Side-chain changes in a minibinder against an ECF sigma factor

The target is an ECF-subfamily RNA polymerase sigma-70 factor from Proteinivoraceae: MGEEILLERFKRGDETAFIIIYEKYFQDVYNFVSYSVTFEVSEDLTQEIFIKLYKSMTKFKGNCSLKTWIFNIARRTIYDWYRTKKSFLNIDDFSNTLINNKNPEDIVEDNEELRNLIDALKALKKEQRLVILLRKYHGFSIKETSEIMGYSEGKVKTILHRGIKNLREILETKELKGGGKGNWKKNT

The starting design is an 88-residue minibinder: MSKAVRRLQAKLANVRESVKRAKETRDLELALKAMFSANTAIFQTEKKIEYGKVTPEELEVLNEMLEELRELDQQMIDLFIEVKAEQQ

Folding the sequences together gives this model.
């Protein structure tokens, strides 16, 4: 199916076009969400994003790429989750599996280098984490990232620069700890 | 098999059941749920292959699982399209 025809059908609310779009972007969106929230909620939040996309198909005007539009929905959904999580942190009977940041077993936890990167990303402020993911992992331009985040391009550049600096510092600290043995020192 | 691979095998079993139920009922909501489950399992299996520490035996199992998951996902795509065509 041609890209232009697919987008036109999507804008008209065609459910078959939605399925094709869903299959095309699911992995990218799930990836974005999985680095932004706890592993336990990643599946549910990704499902919520695509339900929102389904319900908003006819609102897409084509003034940005469909991928940018989908990622804007994803960013807003992630931010809404953060807001709701913050609201429930002070309620004793709230489920602790989502709030205490306890993760089920990570599929790739045996990869120390990847684990350190994921942990470092999750230690950043959410704005820095998301901007880094959009720019460096997903390859969005500064302009596209500004559209997704709702920031000016200048703000994107500032957040990116600071985020990369902070990420580097965290990774350098982890590298020093990971490279050392018990009592010996890395003075050489 | 590592704990991670066993978890992925259990996830595949759940996808199989979801697909079976969707095919028996021809329910579009169940087909969509099966697609979500299959695509989640595909993502996690691919990440284990790409970034995990896997034995040659485990790699063979994971690749077979990926092939089946992609087929199950395609079956749900086909079911969705077929049922929507019937509703015209």
């Amino acid at each position: 199916m041609g890209e232009e025809i697919l987008l036109e059908r999507f804008k008209r609310g065609d459910e078959t076009a939605f399925i094709i779009i869903y299959e095309k972007y699911f992995q990218d969106v799930y990836n974005f969400v999985s680095y932004s929230v706890t592993f336990e909620v990643s599946e549910d939040l990704t499902q919520e994003i695509f339900i929102k996309l389904y319900k908003s198909m006819t609102k897409f005007k084509g003034n940005c790429s469909l991928k940018t539009w989908i990622f804007n929905i994803a960013r807003r959904t992630i931010y809404d989750w953060y807001r709701t999580k913050k609201s429930f942190l002070n309620i004793d009977d709230f489920s602790n599996t989502l709030i205490n940041n306890k993760n089920p077993e990570d599929i790739v936890e045996d990869n120390e280098e990847l684990r350190n990167l994921i942990d470092a990303l999750k230690a950043l402020k959410k704005e820095q984490r998301l901007v880094i993911l959009l720019r460096k992992y997903h390859g969005f331009s500064i302009k596209e990232t500004s559209e997704i985040m709702g920031y000016s391009e200048g703000k994107v550049k500032t957040i990116l620069h600071r985020g990369i600096k902070n990420l580097r510092e965290i990774l350098e600290t982890k590298e020093l700890k990971g490279g050392g043995k018990g009592n010996w020192k890395k003075n050489t | 098999m590592s704990k991670a691979v066993r978890r992925l095998q259990a996830k595949l079993a759940n996808v199989r059941e979801s697909v079976k139920r969707a095919k028996e009922t021809r329910d579009l909501e169940l087909a969509l749920k099966a697609m979500f489950s299959a695509n989640t399992a595909i993502f996690q299996t691919e990440k284990k292959i790409e970034y995990g520490k896997v034995t040659p035996e485990e790699l063979e199992v994971l690749n077979e699982m990926l092939e089946e998951l992609r087929e199950l996902d395609q079956q749900m795509i086909d079911l969705f399209i077929e049922v929507k065509a019937e509703q015209q």

The site is mostly helical. It includes an aromatic stretch of the target (Y22, F26 and Y30), the acidic E15, E23 and E43, and a patch around I107 and D110. The binder's second helix supplies most of the contacts, with help from the first and third. All structures and outcomes here are computed, and none has been checked by experiment. Each mutant is built on the best design so far, the incumbent, and compared with it.

The first mutant is I81L, in helix 3, where the isoleucine only grazes target T16. Predicted binding is improved, and this becomes the incumbent. The leucine rests against T16, while binder M35 and N39 gain hydrogen bonds to target Y22. Leucine branches farther from the backbone, which may fit this edge better.

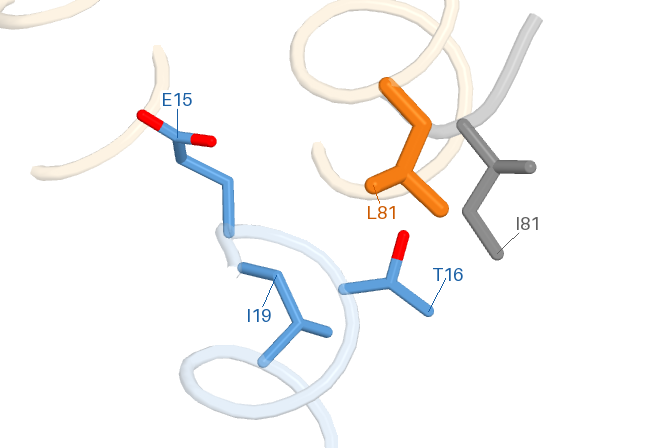
I81L beside target E15, T16 and I19, with the old side chain in gray, the new one in orange and target residues in blue. Only one of the repeated predictions is pictured each time, with dashes for its possible hydrogen bonds; the text counts only contacts that most of the models share.

L8V/F36L shrinks two side chains. L8, in helix 1, touches target I107, and F36, in helix 2, sits among target Y22, Q47, F50 and I51. The predicted effect is about neutral, so the incumbent stays. V8 loses steady contact, but L36 keeps most of its neighbors, trading target I51 for F26. New contacts from binder E29 and L32 may offset losses at binder Y51 and K53.

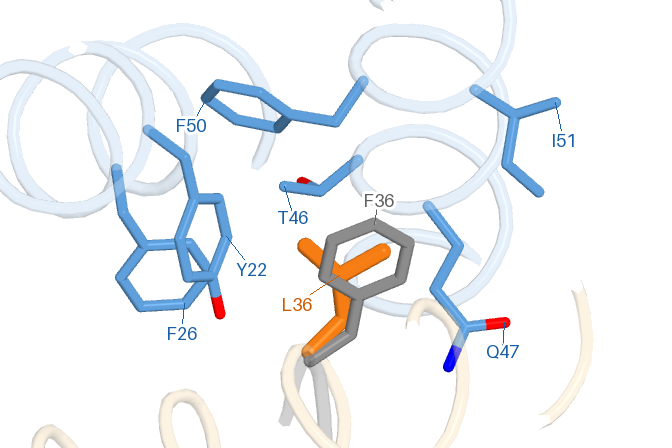
F36L among target Y22, F26, T46, Q47, F50 and I51.

S37N/K53D alters a helix 2 serine that brushes target E43 and a loop lysine that lies against target D110, with a backbone hydrogen bond. The mutant is predicted to bind far more weakly and is dropped. N37 finds no stable partner, and D53 keeps the bond but puts a negative charge beside D110. Repulsion is a likely cause, though the asparagine may share the blame.

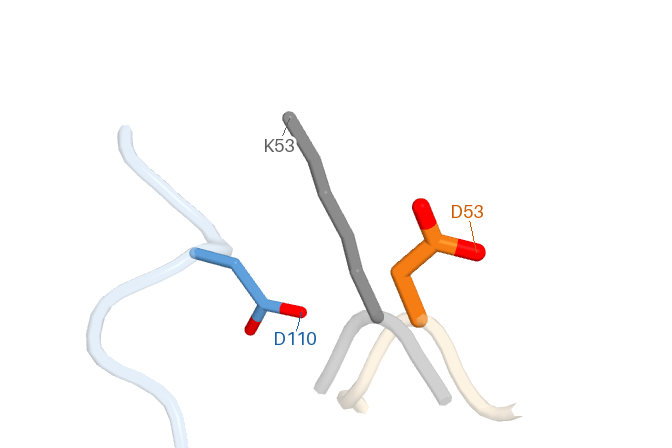
K53D next to target D110.

In R7K/K84E, the helix 1 arginine starts out against target E105, and the helix 3 lysine forms a salt bridge with target E15. Predicted binding is essentially unchanged, and neither change is kept. K7 just reaches target D106. E84 faces a like charge in E15, a cost perhaps balanced by its new hydrogen bond to target Y54.

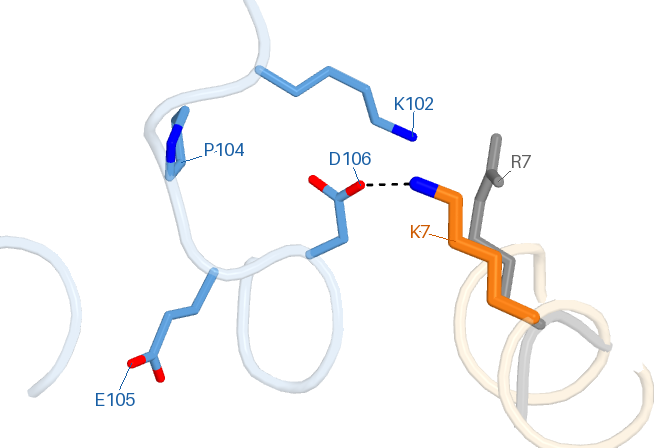
R7K near target K102, P104, E105 and D106.

N39P/K48Q changes helix 2 twice. N39 hydrogen-bonds to target Y22 and touches F26, while K48 bonds to the backbone of target I107 and pairs with D110. This combination is predicted to destabilize the complex and is set aside. P39 touches both rings without the hydrogen bond, Q48 makes no lasting contact, and the binder shifts on the target. Proline may strain the helix, but the lost lysine contacts could also matter.

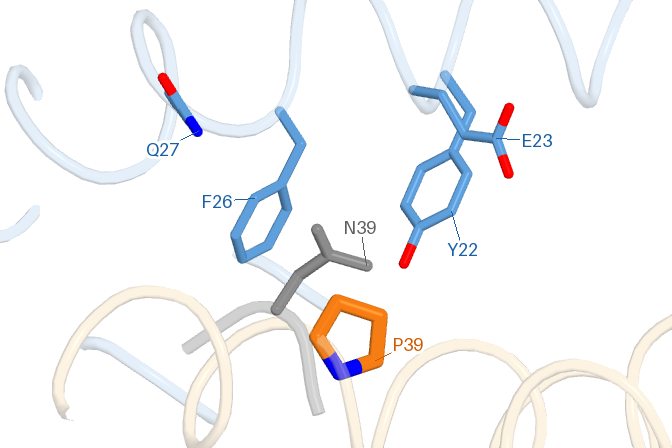
N39P with target Y22, E23, F26 and Q27.

N39K/F80Y replaces the same asparagine along with F80, which meets target E15, I19 and Y54 from helix 3. Predicted binding is reduced, so the incumbent holds. K39 gains a salt bridge to target E23 but loses the Y22 hydrogen bond, and Y80 bonds to E15 but leaves Y54. The new polar contacts apparently fail to repay what is lost.

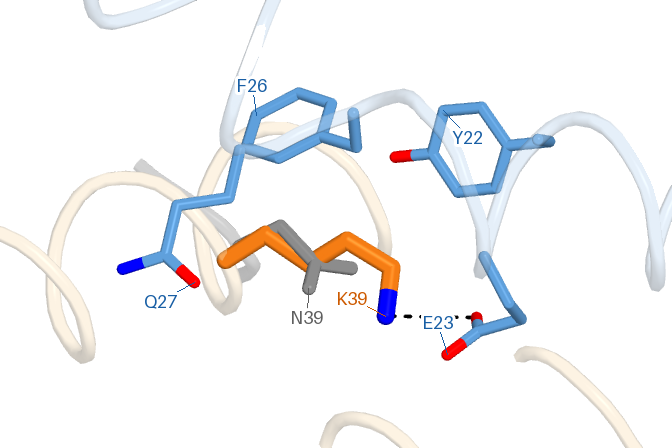
N39K with target Y22, E23, F26 and Q27.

K11Y replaces a helix 1 lysine that forms a salt bridge with target E43. The mutant is predicted to bind about as tightly as the incumbent and is not adopted. The tyrosine lies against E43 and hydrogen-bonds to it, suggesting that this contact does not require a charge.

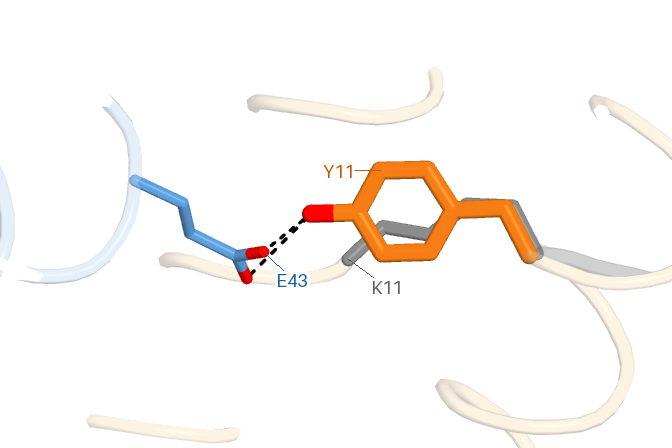
K11Y beside target E43.

K33S/T40M acts on helix 2, where K33 skims target Q47 and T40 sits against target Y30 and E43. The pair is expected to hurt binding and is discarded. S33 remains marginal, while M40 extends to target F26 as well. Methionine may be too bulky for this central spot, although its effect is not isolated.

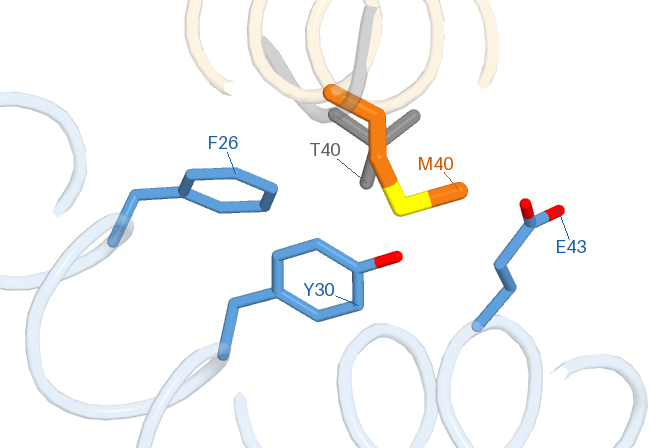
T40M among target F26, Y30 and E43.

K48Y/D73E swaps the lysine that engages target I107 and D110, plus a helix 3 aspartate close to the like-charged target E23. The predicted effect is positive, and both changes carry forward. Y48 keeps only the packing against I107, while E73 touches target Y22 and hydrogen-bonds to it. The longer acid plausibly finds a partner while escaping repulsion, but either change could be responsible.

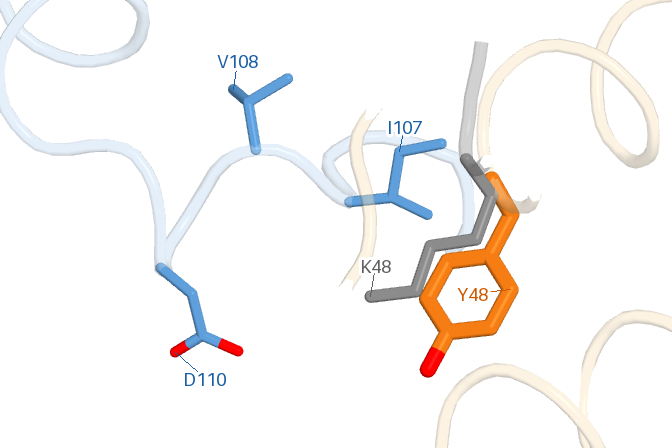
K48Y near target I107, V108 and D110.

Y48R/E73K revisits those positions, now in contact with target I107 and Y22 respectively. Predicted binding stays about level, leaving the incumbent in place. R48 restores the bond to the I107 backbone and the salt bridge to target D110, and K73 leaves Y22 to pair with target E23. A gain at one position may cancel a loss at the other.

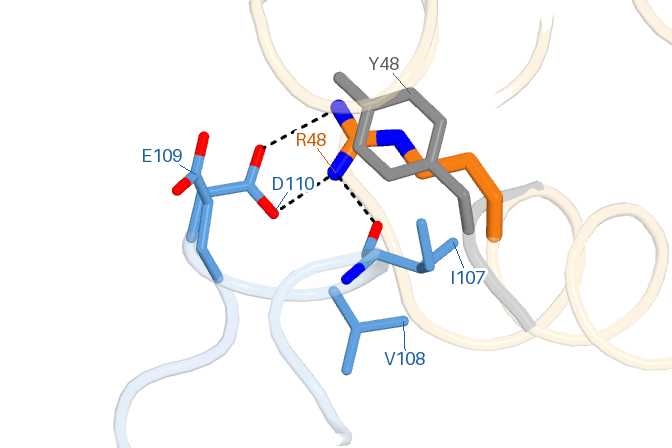
Y48R with target I107, V108, E109 and D110.

M35R replaces a helix 2 methionine nestled against target I19 and Y22. Predicted binding is sharply reduced, and methionine stays. The arginine forms a salt bridge with target E23 but gives up I19 and a backbone hydrogen bond to Y22, and binder F36, N39 and T40 also lose contacts. This spot seems to need nonpolar packing more than a charge pair.

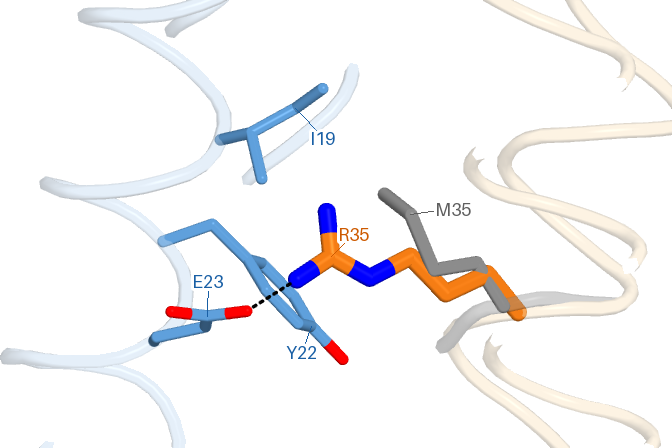
M35R beside target I19, Y22 and E23.

K33E reverses the charge of a residue that, in this incumbent, touches target Q47 and shares a backbone hydrogen bond with it. The change is expected to make little difference and is not retained. E33 hardly reaches Q47, while binder K53 regains its backbone bond to target D110. The Q47 contact probably contributes little.

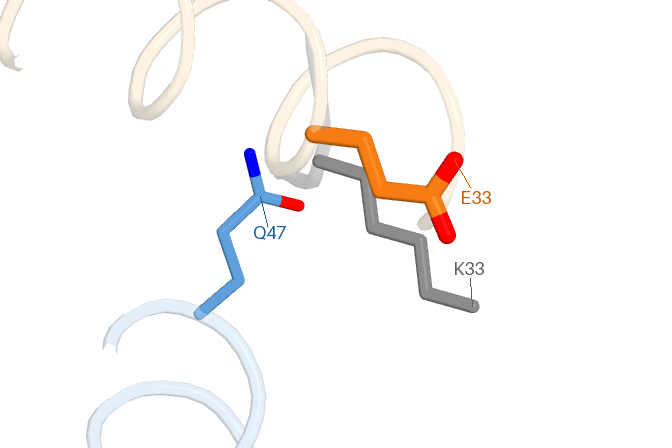
K33E next to target Q47.

F43I/Y48R replaces two helix 2 aromatics: F43, lying across target Q27, Y30 and N31, and Y48, on target I107. The mutant is predicted to bind more tightly and takes over as incumbent. I43 trades N31 for target F26, R48 again engages the I107 backbone and target D110, and binder A4 and L8 settle onto I107. Since R48 brought no net gain alongside E73K, the isoleucine may be helping, or K73 may have masked a benefit from arginine.

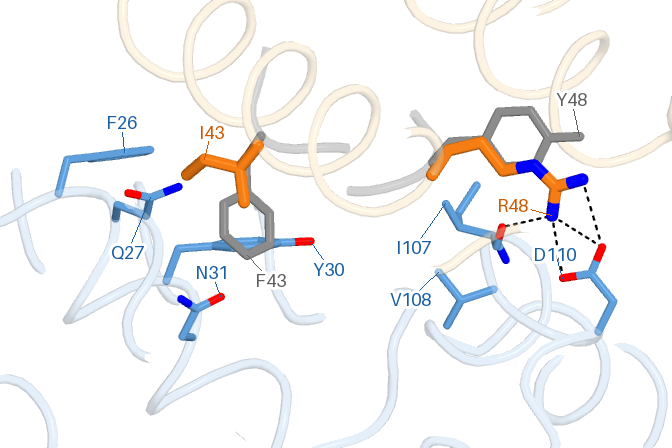
F43I/Y48R with target F26, Q27, Y30, N31, I107, V108 and D110.

I43R changes only that isoleucine, which contacts target F26, Q27 and Y30. The predicted effect is negative, so I43 remains. Arginine hydrogen-bonds to target N31 but loses F26, suggesting that a compact hydrophobe suits this aromatic surface better than a long, charged chain.

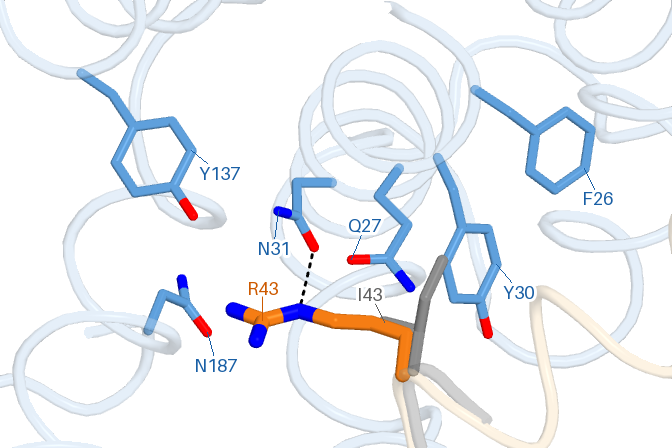
I43R among target F26, Q27, Y30, N31, Y137 and N187.

L8Y/L32P replaces one leucine that touches target I107 and another, in helix 2, that rests on target I51 and Y54. Predicted binding is roughly unchanged, and the incumbent stands. P32 has no consistent contact, while Y8 hydrogen-bonds to target D106, which binder A4 and R48 now also reach. Those gains may compensate for the lost packing.

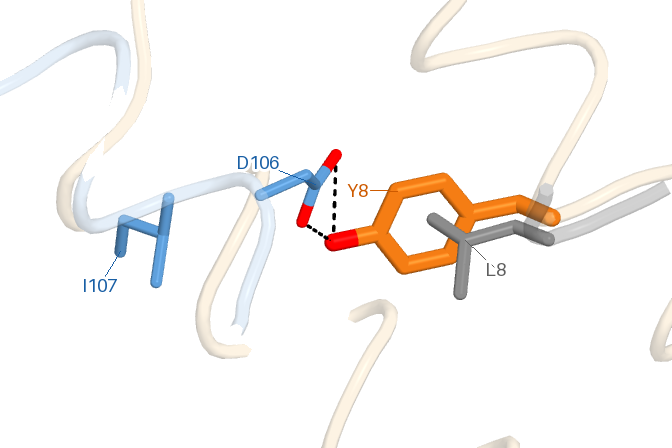
L8Y beside target D106 and I107.

The best design overall carries F43I/K48R/D73E/I81L relative to the start, has a confidently modelled interface and is predicted to bind far more tightly: MSKAVRRLQAKLANVRESVKRAKETRDLELALKAMFSANTAIIQTEKRIEYGKVTPEELEVLNEMLEELRELEQQMIDLFLEVKAEQQ

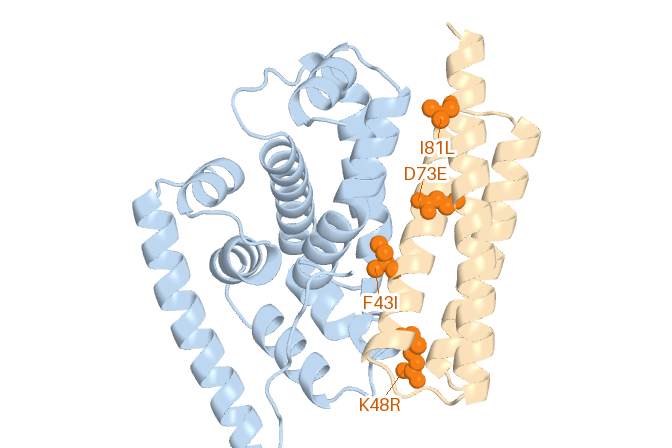
The final complex, with the target in pale blue, the binder in pale orange and the side chains that differ from the start as orange spheres.

For this target, the predictions favor a largely nonpolar face on binder helix 2: M35 against target I19 and Y22, phenylalanine or leucine at position 36, and a compact hydrophobe such as I43 against target F26 and Y30. Between them, the hydrogen-bonding N39 and small T40 look worth keeping, though both were changed only in pairs. On helix 3, leucine is preferred at 81, beside the well-packed F80.

Around that core, the favored design has R48 reaching target I107 and D110, and E73 bonding to target Y22, although neither was tested alone. Binder positions 7, 8, 11, 32, 33 and 84 appear more tolerant. The predictions argue against arginine at 35 or 43, even when it gains a polar contact, and, less certainly, against proline or lysine at 39, extra bulk at 40 and an acid at 53 next to target D110.